# Mutants of a minibinder against a Eubacteriales phosphoesterase

Target, a phosphoesterase from Eubacteriales: MIKIAVLSDTHNLLRPQVLEIAAGCQAIIHAGDFSRESVLDAFRPLGNIYVVRGNNDQSWAGYLKDTLRFQIGGIRFFLTHNKKDVDRRLDDVDVVIFGHSHKYFQQMIDGRLWLNPGSCGYSRFGGEVTMAVMEIDENSRTWAVEKIVLPLERMQ

Starting binder: QLLRLRPERGGVPAATVLAEVERIAEEGRGTSSPRAVIRRVAALLERRGYDVSERPKPGASPGEWLTYFLILVKGVLRRIAARQARQ

Predicted complex (target, then binder):
Amino acid sequence: MIKIAVLSDTHNLLRPQVLEIAAGCQAIIHAGDFSRESVLDAFRPLGNIYVVRGNNDQSWAGYLKDTLRFQIGGIRFFLTHNKKDVDRRLDDVDVVIFGHSHKYFQQMIDGRLWLNPGSCGYSRFGGEVTMAVMEIDENSRTWAVEKIVLPLERMQ
Amino acid sequence: QLLRLRPERGGVPAATVLAEVERIAEEGRGTSSPRAVIRRVAALLERRGYDVSERPKPGASPGEWLTYFLILVKGVLRRIAARQARQ
Repeated sequence: MIKIAVLSDTHNLLRPQVLEIAAGCQAIIHAGDFSRESVLDAFRPLGNIYVVRGNNDQSWAGYLKDTLRFQIGGIRFFLTHNKKDVDRRLDDVDVVIFGHSHKYFQQMIDGRLWLNPGSCGYSRFGGEVTMAVMEIDENSRTWAVEKIVLPLERMQ
Repeated sequence: QLLRLRPERGGVPAATVLAEVERIAEEGRGTSSPRAVIRRVAALLERRGYDVSERPKPGASPGEWLTYFLILVKGVLRRIAARQARQ
């Protein structure tokens, strides 16, 4: 079993609970909008990270790609920040991961999983703060996704 | 990088070191300053054959940095322990 932390839209609020869950996983996927490089830098010691640039990742983020294709445990991923930037051809993709809207979304569409883990940073639009944990059975090439709702700050 | 933590050859198992880190953190809770706990953990890691350096997250208080430091140290040790268990 391969455990993956799936995050997005952290913006300058890296919650200790988010980092702790990610530290307990074997891989980390982040769909962009760190806002500051120091947020990305907090994940780097854990290794095995897959990241893309979001619209609020400014000049420091020139080395980040806008889209990324990769595999974990034989499962084929397409990662981008905005759903509008997903490639038209997805024949070689099992899971599409995106962010931007800060809204959790998890749905099978035409045999592919479409996943937005929501925002793990600030609560916006009266919404929840979320992330996902994905587990892959690399022997059977199957997956399961758990939504995690994070406690809101008392000062909201 | 905010933390560099690298194992050296012939060391004590990472799972054992992880338990020792957890013990130091618990013993220091409410009785030691954040910087004292960080120093003790770093000294333990060096005694166990790790090359360790850390750079506090910009703007973090000592207590905030201790929180992130412990999360990262334990996370790295767990990954090393998992690799050791696989042979």

All structures and effects on binding described here are computed predictions, not measurements.

## L72F

Problem: Where does L72F stand relative to the starting design, the first incumbent?

Solution: Far behind in predicted binding. L72, in binder helix 3, nestles against target L19, P45 and L46, whereas the mutant has no reliable placement. The aromatic ring is probably too bulky for this hydrophobic patch.

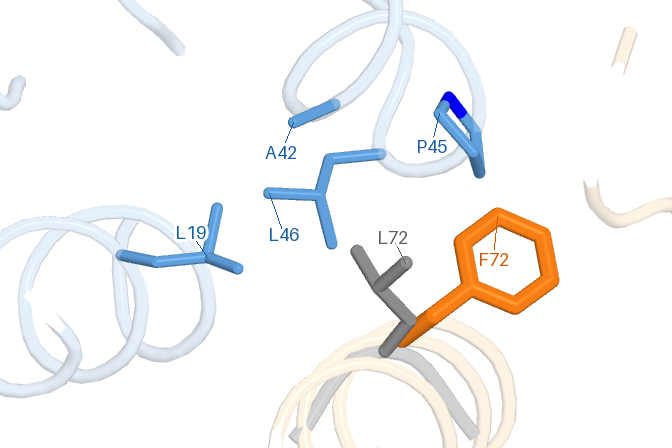
L72F overlaid on the incumbent's pose, with the old side chain gray, the new one orange and target L19, A42, P45 and L46 blue. Throughout, dashed lines are the polar contacts of just the one model drawn; some don't hold up in repeat predictions, and the text doesn't count them.

## R79K

Problem: Suppose R79K is present. Does the design become a poorer binder?

Solution: No, it is predicted to be a better one, and becomes the incumbent. From helix 3, R79 hydrogen-bonds to the target backbone at A22, C25, Q26 and L46. Lysine keeps only the C25 bond and still rests on L46, while binder L72 loses touch with target P45. The positive charge survives, but these contact losses do not explain the gain.

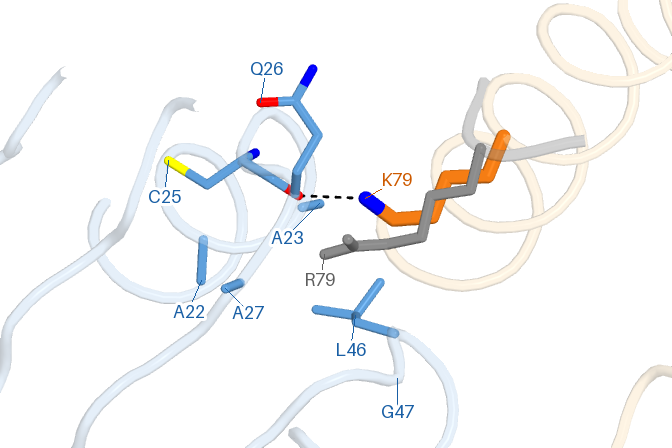
R79K with target A22, C25, Q26 and L46.

## I71L

Problem: Does I71L lose or gain affinity relative to the incumbent?

Solution: It loses much predicted affinity. I71, in helix 3, lies against target P16, L19 and E20; with leucine, the binder's placement becomes uncertain. Both residues are hydrophobic, so isoleucine's branching pattern likely matters.

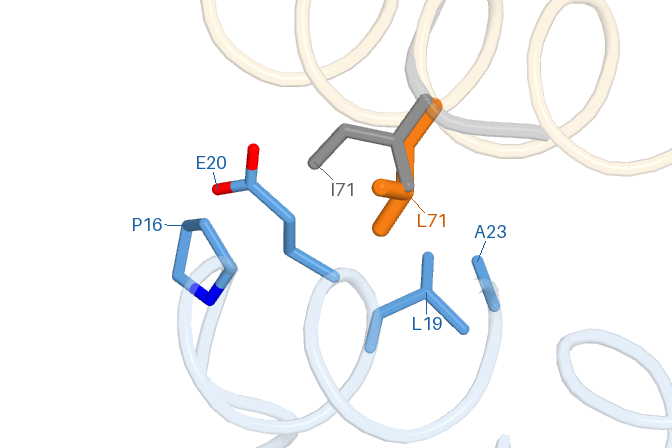
I71L overlaid near target P16, L19 and E20.

## I71R

Problem: Is I71R bad news for binding?

Solution: Yes, the prediction is much worse, and no convincing complex forms. Arginine could in principle pair with target E20, but its long, charged side chain seems ill suited to the nonpolar P16 and L19 alongside.

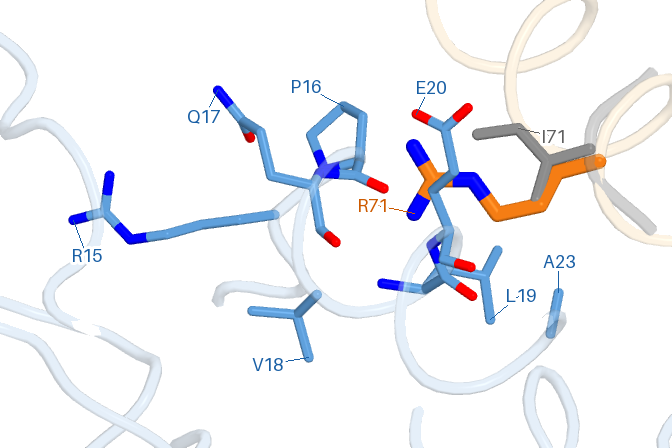
I71R overlaid near target P16, Q17, L19 and E20.

## K79D

Problem: Is K79D a favourable change?

Solution: No, it is computed to be highly unfavourable. K79 donates a hydrogen bond to the backbone of target C25, and the mutant cannot be placed reliably. Aspartate, short and negative, presumably cannot serve backbone carbonyls as lysine and arginine can.

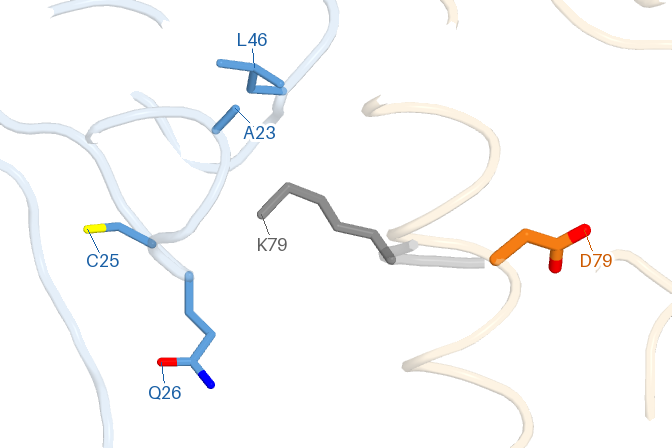
K79D overlaid near target A23, C25, Q26 and L46.

## I71N

Problem: Is I71N an improvement or a regression?

Solution: A large predicted regression, with no dependable binding geometry. Polar asparagine probably covers target P16 and L19 poorly. Together with leucine and arginine, it suggests that this position needs both isoleucine's shape and its hydrophobicity.

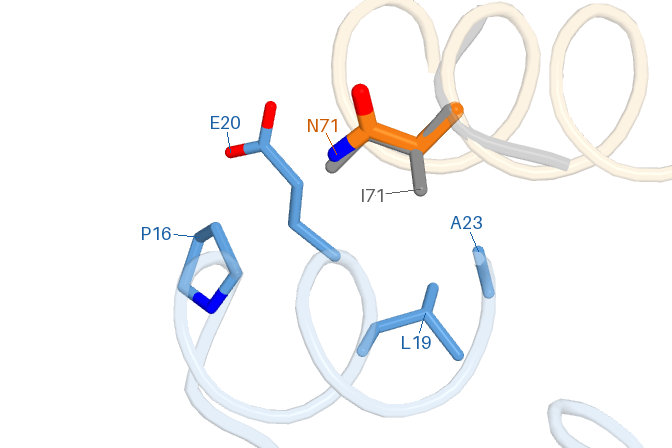
I71N overlaid near target P16, L19 and E20.

## L2Q

Problem: Where does L2Q stand against the incumbent?

Solution: Far behind, by prediction. L2, in the binder's N-terminal loop, leans on target D41 and A42, and glutamine leaves the arrangement of the complex in doubt. A polar amide may be costly to bury here.

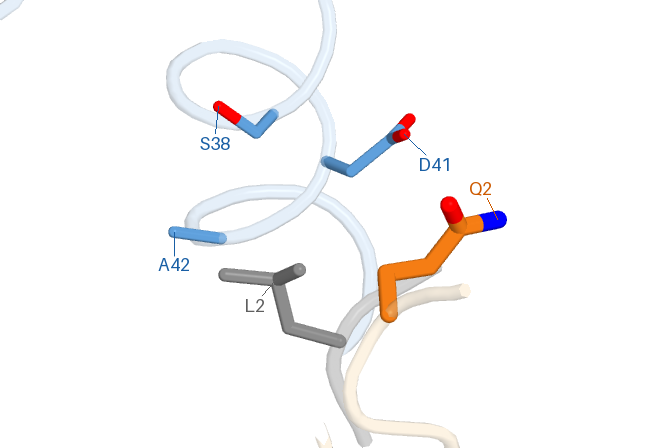
L2Q with target S38, D41 and A42.

## E54Y

Problem: With E54Y present, is the design a poorer binder?

Solution: No, it is modelled as a far better one, and becomes the incumbent. Neither residue at this strand 2 position contacts the target steadily, but binder L2 gains a backbone-to-backbone hydrogen bond with target D41. The benefit appears indirect, perhaps because tyrosine suits a strand better than glutamate does.

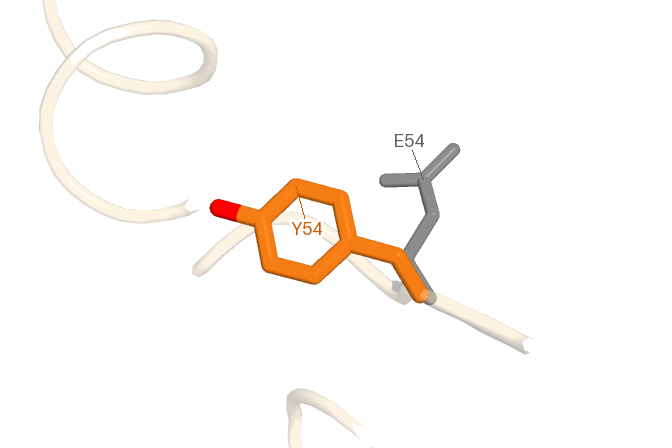
E54Y, with no target residue near enough to draw.

## K57A

Problem: Does K57A gain or lose affinity?

Solution: It is expected to lose a great deal. From a binder loop, K57 hydrogen-bonds to target N12 and lies along S38 and V39. Alanine, apparently too short to reach, holds none of these contacts, and the bond from binder L2 to target D41 disappears too.

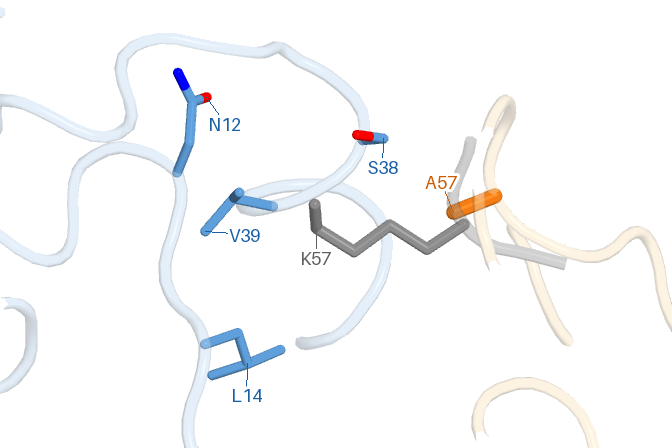
K57A with target N12, L14, S38 and V39.

## L3Y

Problem: Does L3Y spell bad news for binding?

Solution: Yes, predicted binding falls sharply. L3, in strand 1, sits against target P45, while tyrosine finds no lasting contact. Binder L2 and K57 also lose their hydrogen bonds to target D41 and N12, suggesting that the larger ring shifts this part of the binder.

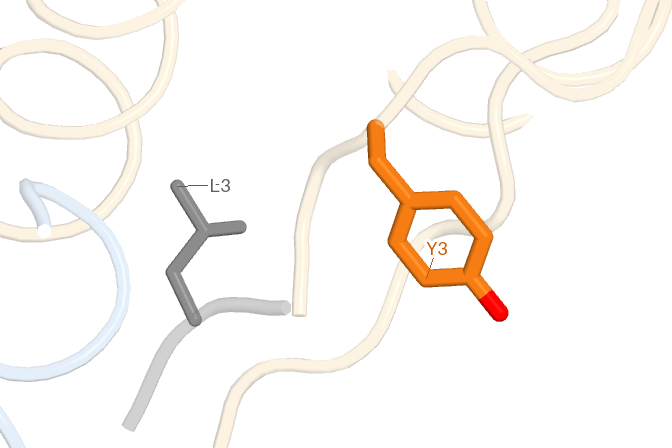
L3Y, with the old binder overlaid on the new pose and no target residue near enough to draw.

## Y68M

Problem: Does Y68M favour binding?

Solution: No, it is strongly unfavourable in the prediction. Like Y68, methionine at this helix 3 position touches target L14, P16 and L19, but it lacks the hydrogen bond to the L14 backbone. Tyrosine's hydroxyl, and perhaps its rigid ring, therefore seems important.

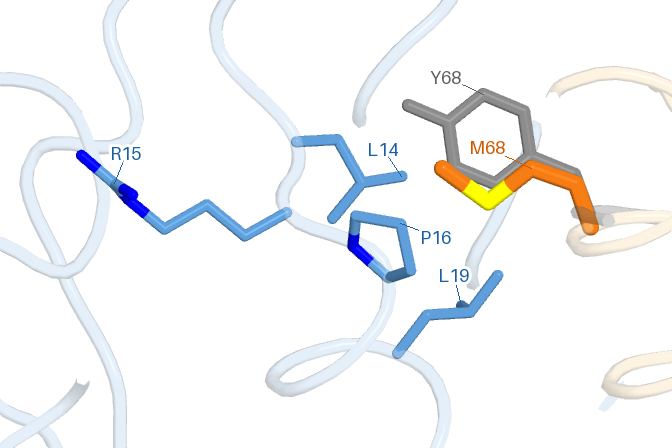
Y68M with target L14, R15, P16 and L19.

## R55P

Problem: Does R55P improve on the incumbent or regress?

Solution: It regresses greatly in computed binding. Loop residue R55 forms a salt bridge with target D41, which proline cannot. Binder L2 and K57 lose their bonds to target D41 and N12, and binder P58 leaves target S38, so proline may also distort the loop.

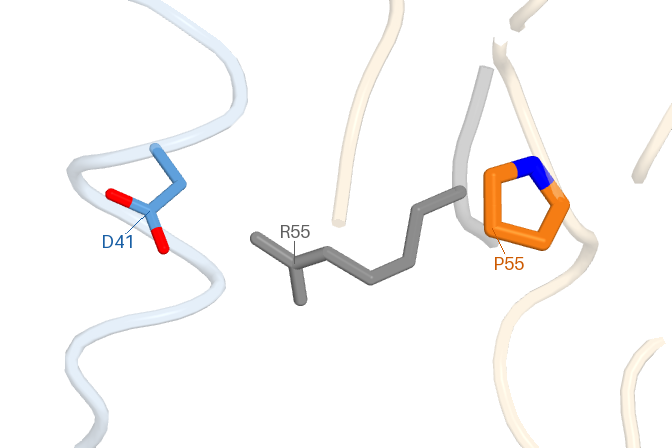
R55P with target D41.

## P58N

Problem: How does P58N compare with the incumbent?

Solution: It is predicted to trail far behind. P58 rests on target S38, whereas asparagine makes no steady contact, and the hydrogen bonds to target D41 and N12 vanish again. Proline's rigidity plausibly holds this binder loop in position.

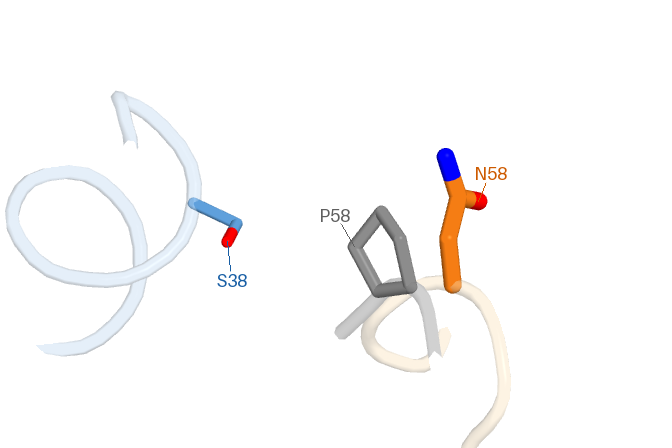
P58N with target S38.

## E64M

Problem: Suppose the binder carries E64M. Does it bind more poorly?

Solution: No, predicted binding is about as good as before, and the incumbent stays. E64, in helix 3, has no steady target contact in the incumbent. Methionine reaches target P16, but binder Y68 loses that contact and binder P58 loses target S38, so the changes may cancel.

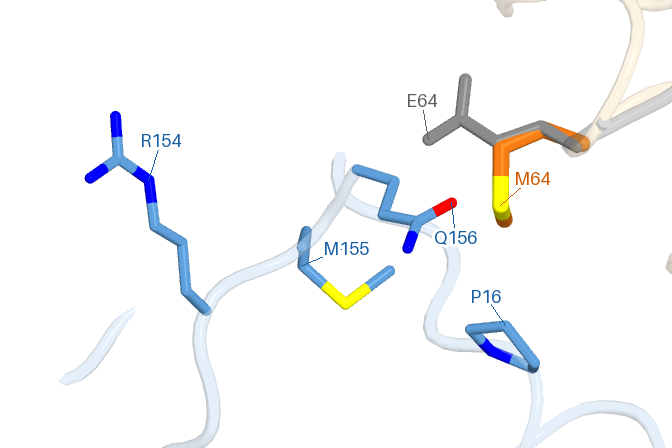
E64M with target P16, R154, M155 and Q156.

## E64A

Problem: Is affinity lost or gained with E64A?

Solution: Much predicted affinity is lost, and the binder has no trustworthy placement. Contacts do not explain this, since E64 has no steady partner to lose. Methionine is tolerated, so side-chain length may matter more than charge.

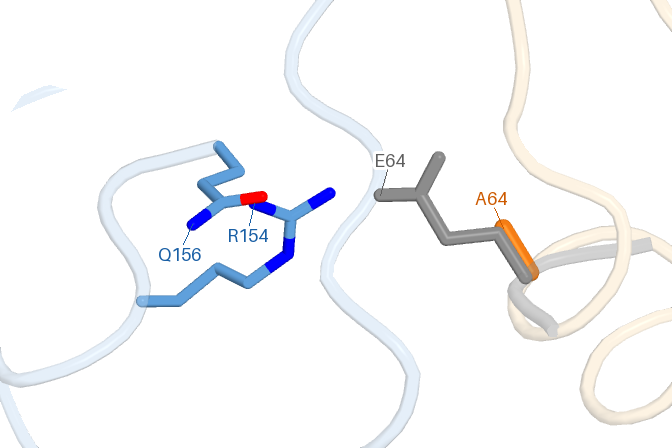
E64A overlaid near target R154 and Q156.

## L3A

Problem: Is L3A bad news for the binder?

Solution: Yes, modelled binding is far weaker. Alanine only grazes target P45. Binder L2 moves onto P45, giving up target D41 and A42 along with its backbone hydrogen bond. Since tyrosine also fares badly, position 3 seems to need a medium-sized hydrophobic residue.

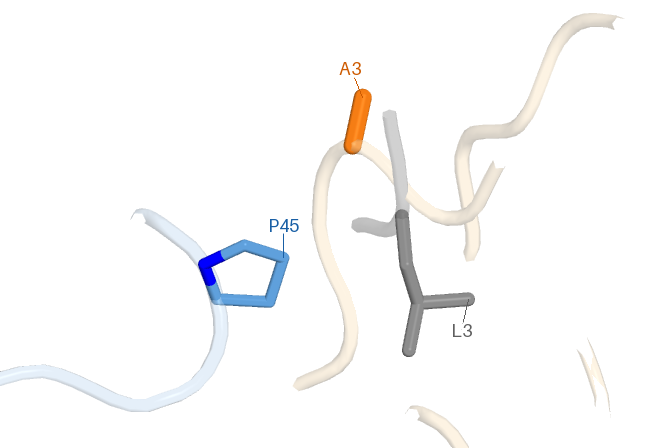
L3A with target P45.

## E46R

Problem: Is E46R favourable for binding?

Solution: Yes, it is predicted to be favourable, and the mutant becomes the incumbent. Neither residue at this helix 2 position touches the target steadily. Elsewhere, binder Q1 gains a hydrogen bond to the backbone of target R44, and binder K57 now meets target L14. The charge reversal presumably acts indirectly, though the contacts do not show how.

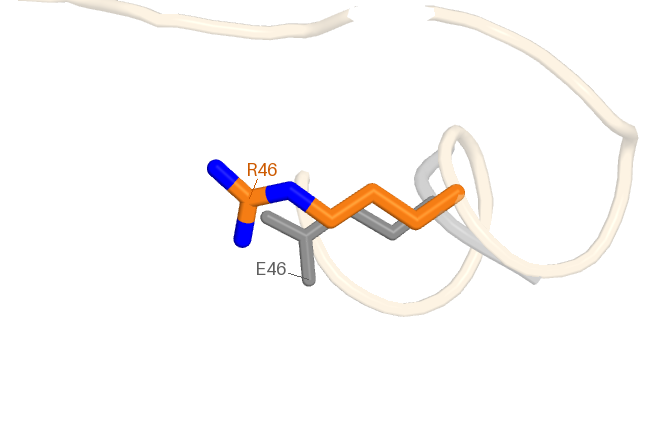
E46R, with no target residue near enough to draw.

## R79K/E54Y/E46R

The best design carries R79K/E54Y/E46R and is predicted to bind far better than the start, with a confidently modelled interface.

Final binder: QLLRLRPERGGVPAATVLAEVERIAEEGRGTSSPRAVIRRVAALLRRRGYDVSYRPKPGASPGEWLTYFLILVKGVLRKIAARQARQ

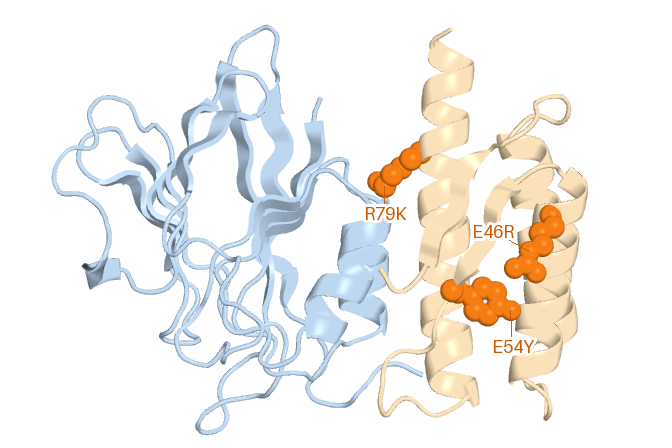
The final complex, with the target pale blue, the binder pale orange and the R79K/E54Y/E46R side chains as orange spheres.

The predictions favour a helix that fits closely over target L14, P16, L19, P45 and L46. On the binder, that means tyrosine at 68 for packing and a hydrogen bond, isoleucine at 71 and leucine at 72, flanked by T67 and V76. Lysine is preferred at 79, where it ends up bonding to the backbone of target A23 and C25. Position 64 appears to need a long side chain, and in the final complex E64 forms a salt bridge with target R154.

Around target N12 and S38 to P45, the predictions favour leucines at binder positions 2 and 3, plus a loop that offers R55 for a salt bridge, K57 for hydrogen bonds and P58 for packing. Binder Y54 and R46 are worth keeping despite making no steady target contact.

The changes to avoid are aromatic bulk at 3 or 72, polar residues at 2 or 71, even leucine at 71, negative charge at 79, methionine at 68, alanine at 3, 57 or 64, and adding proline at 55 or removing it at 58.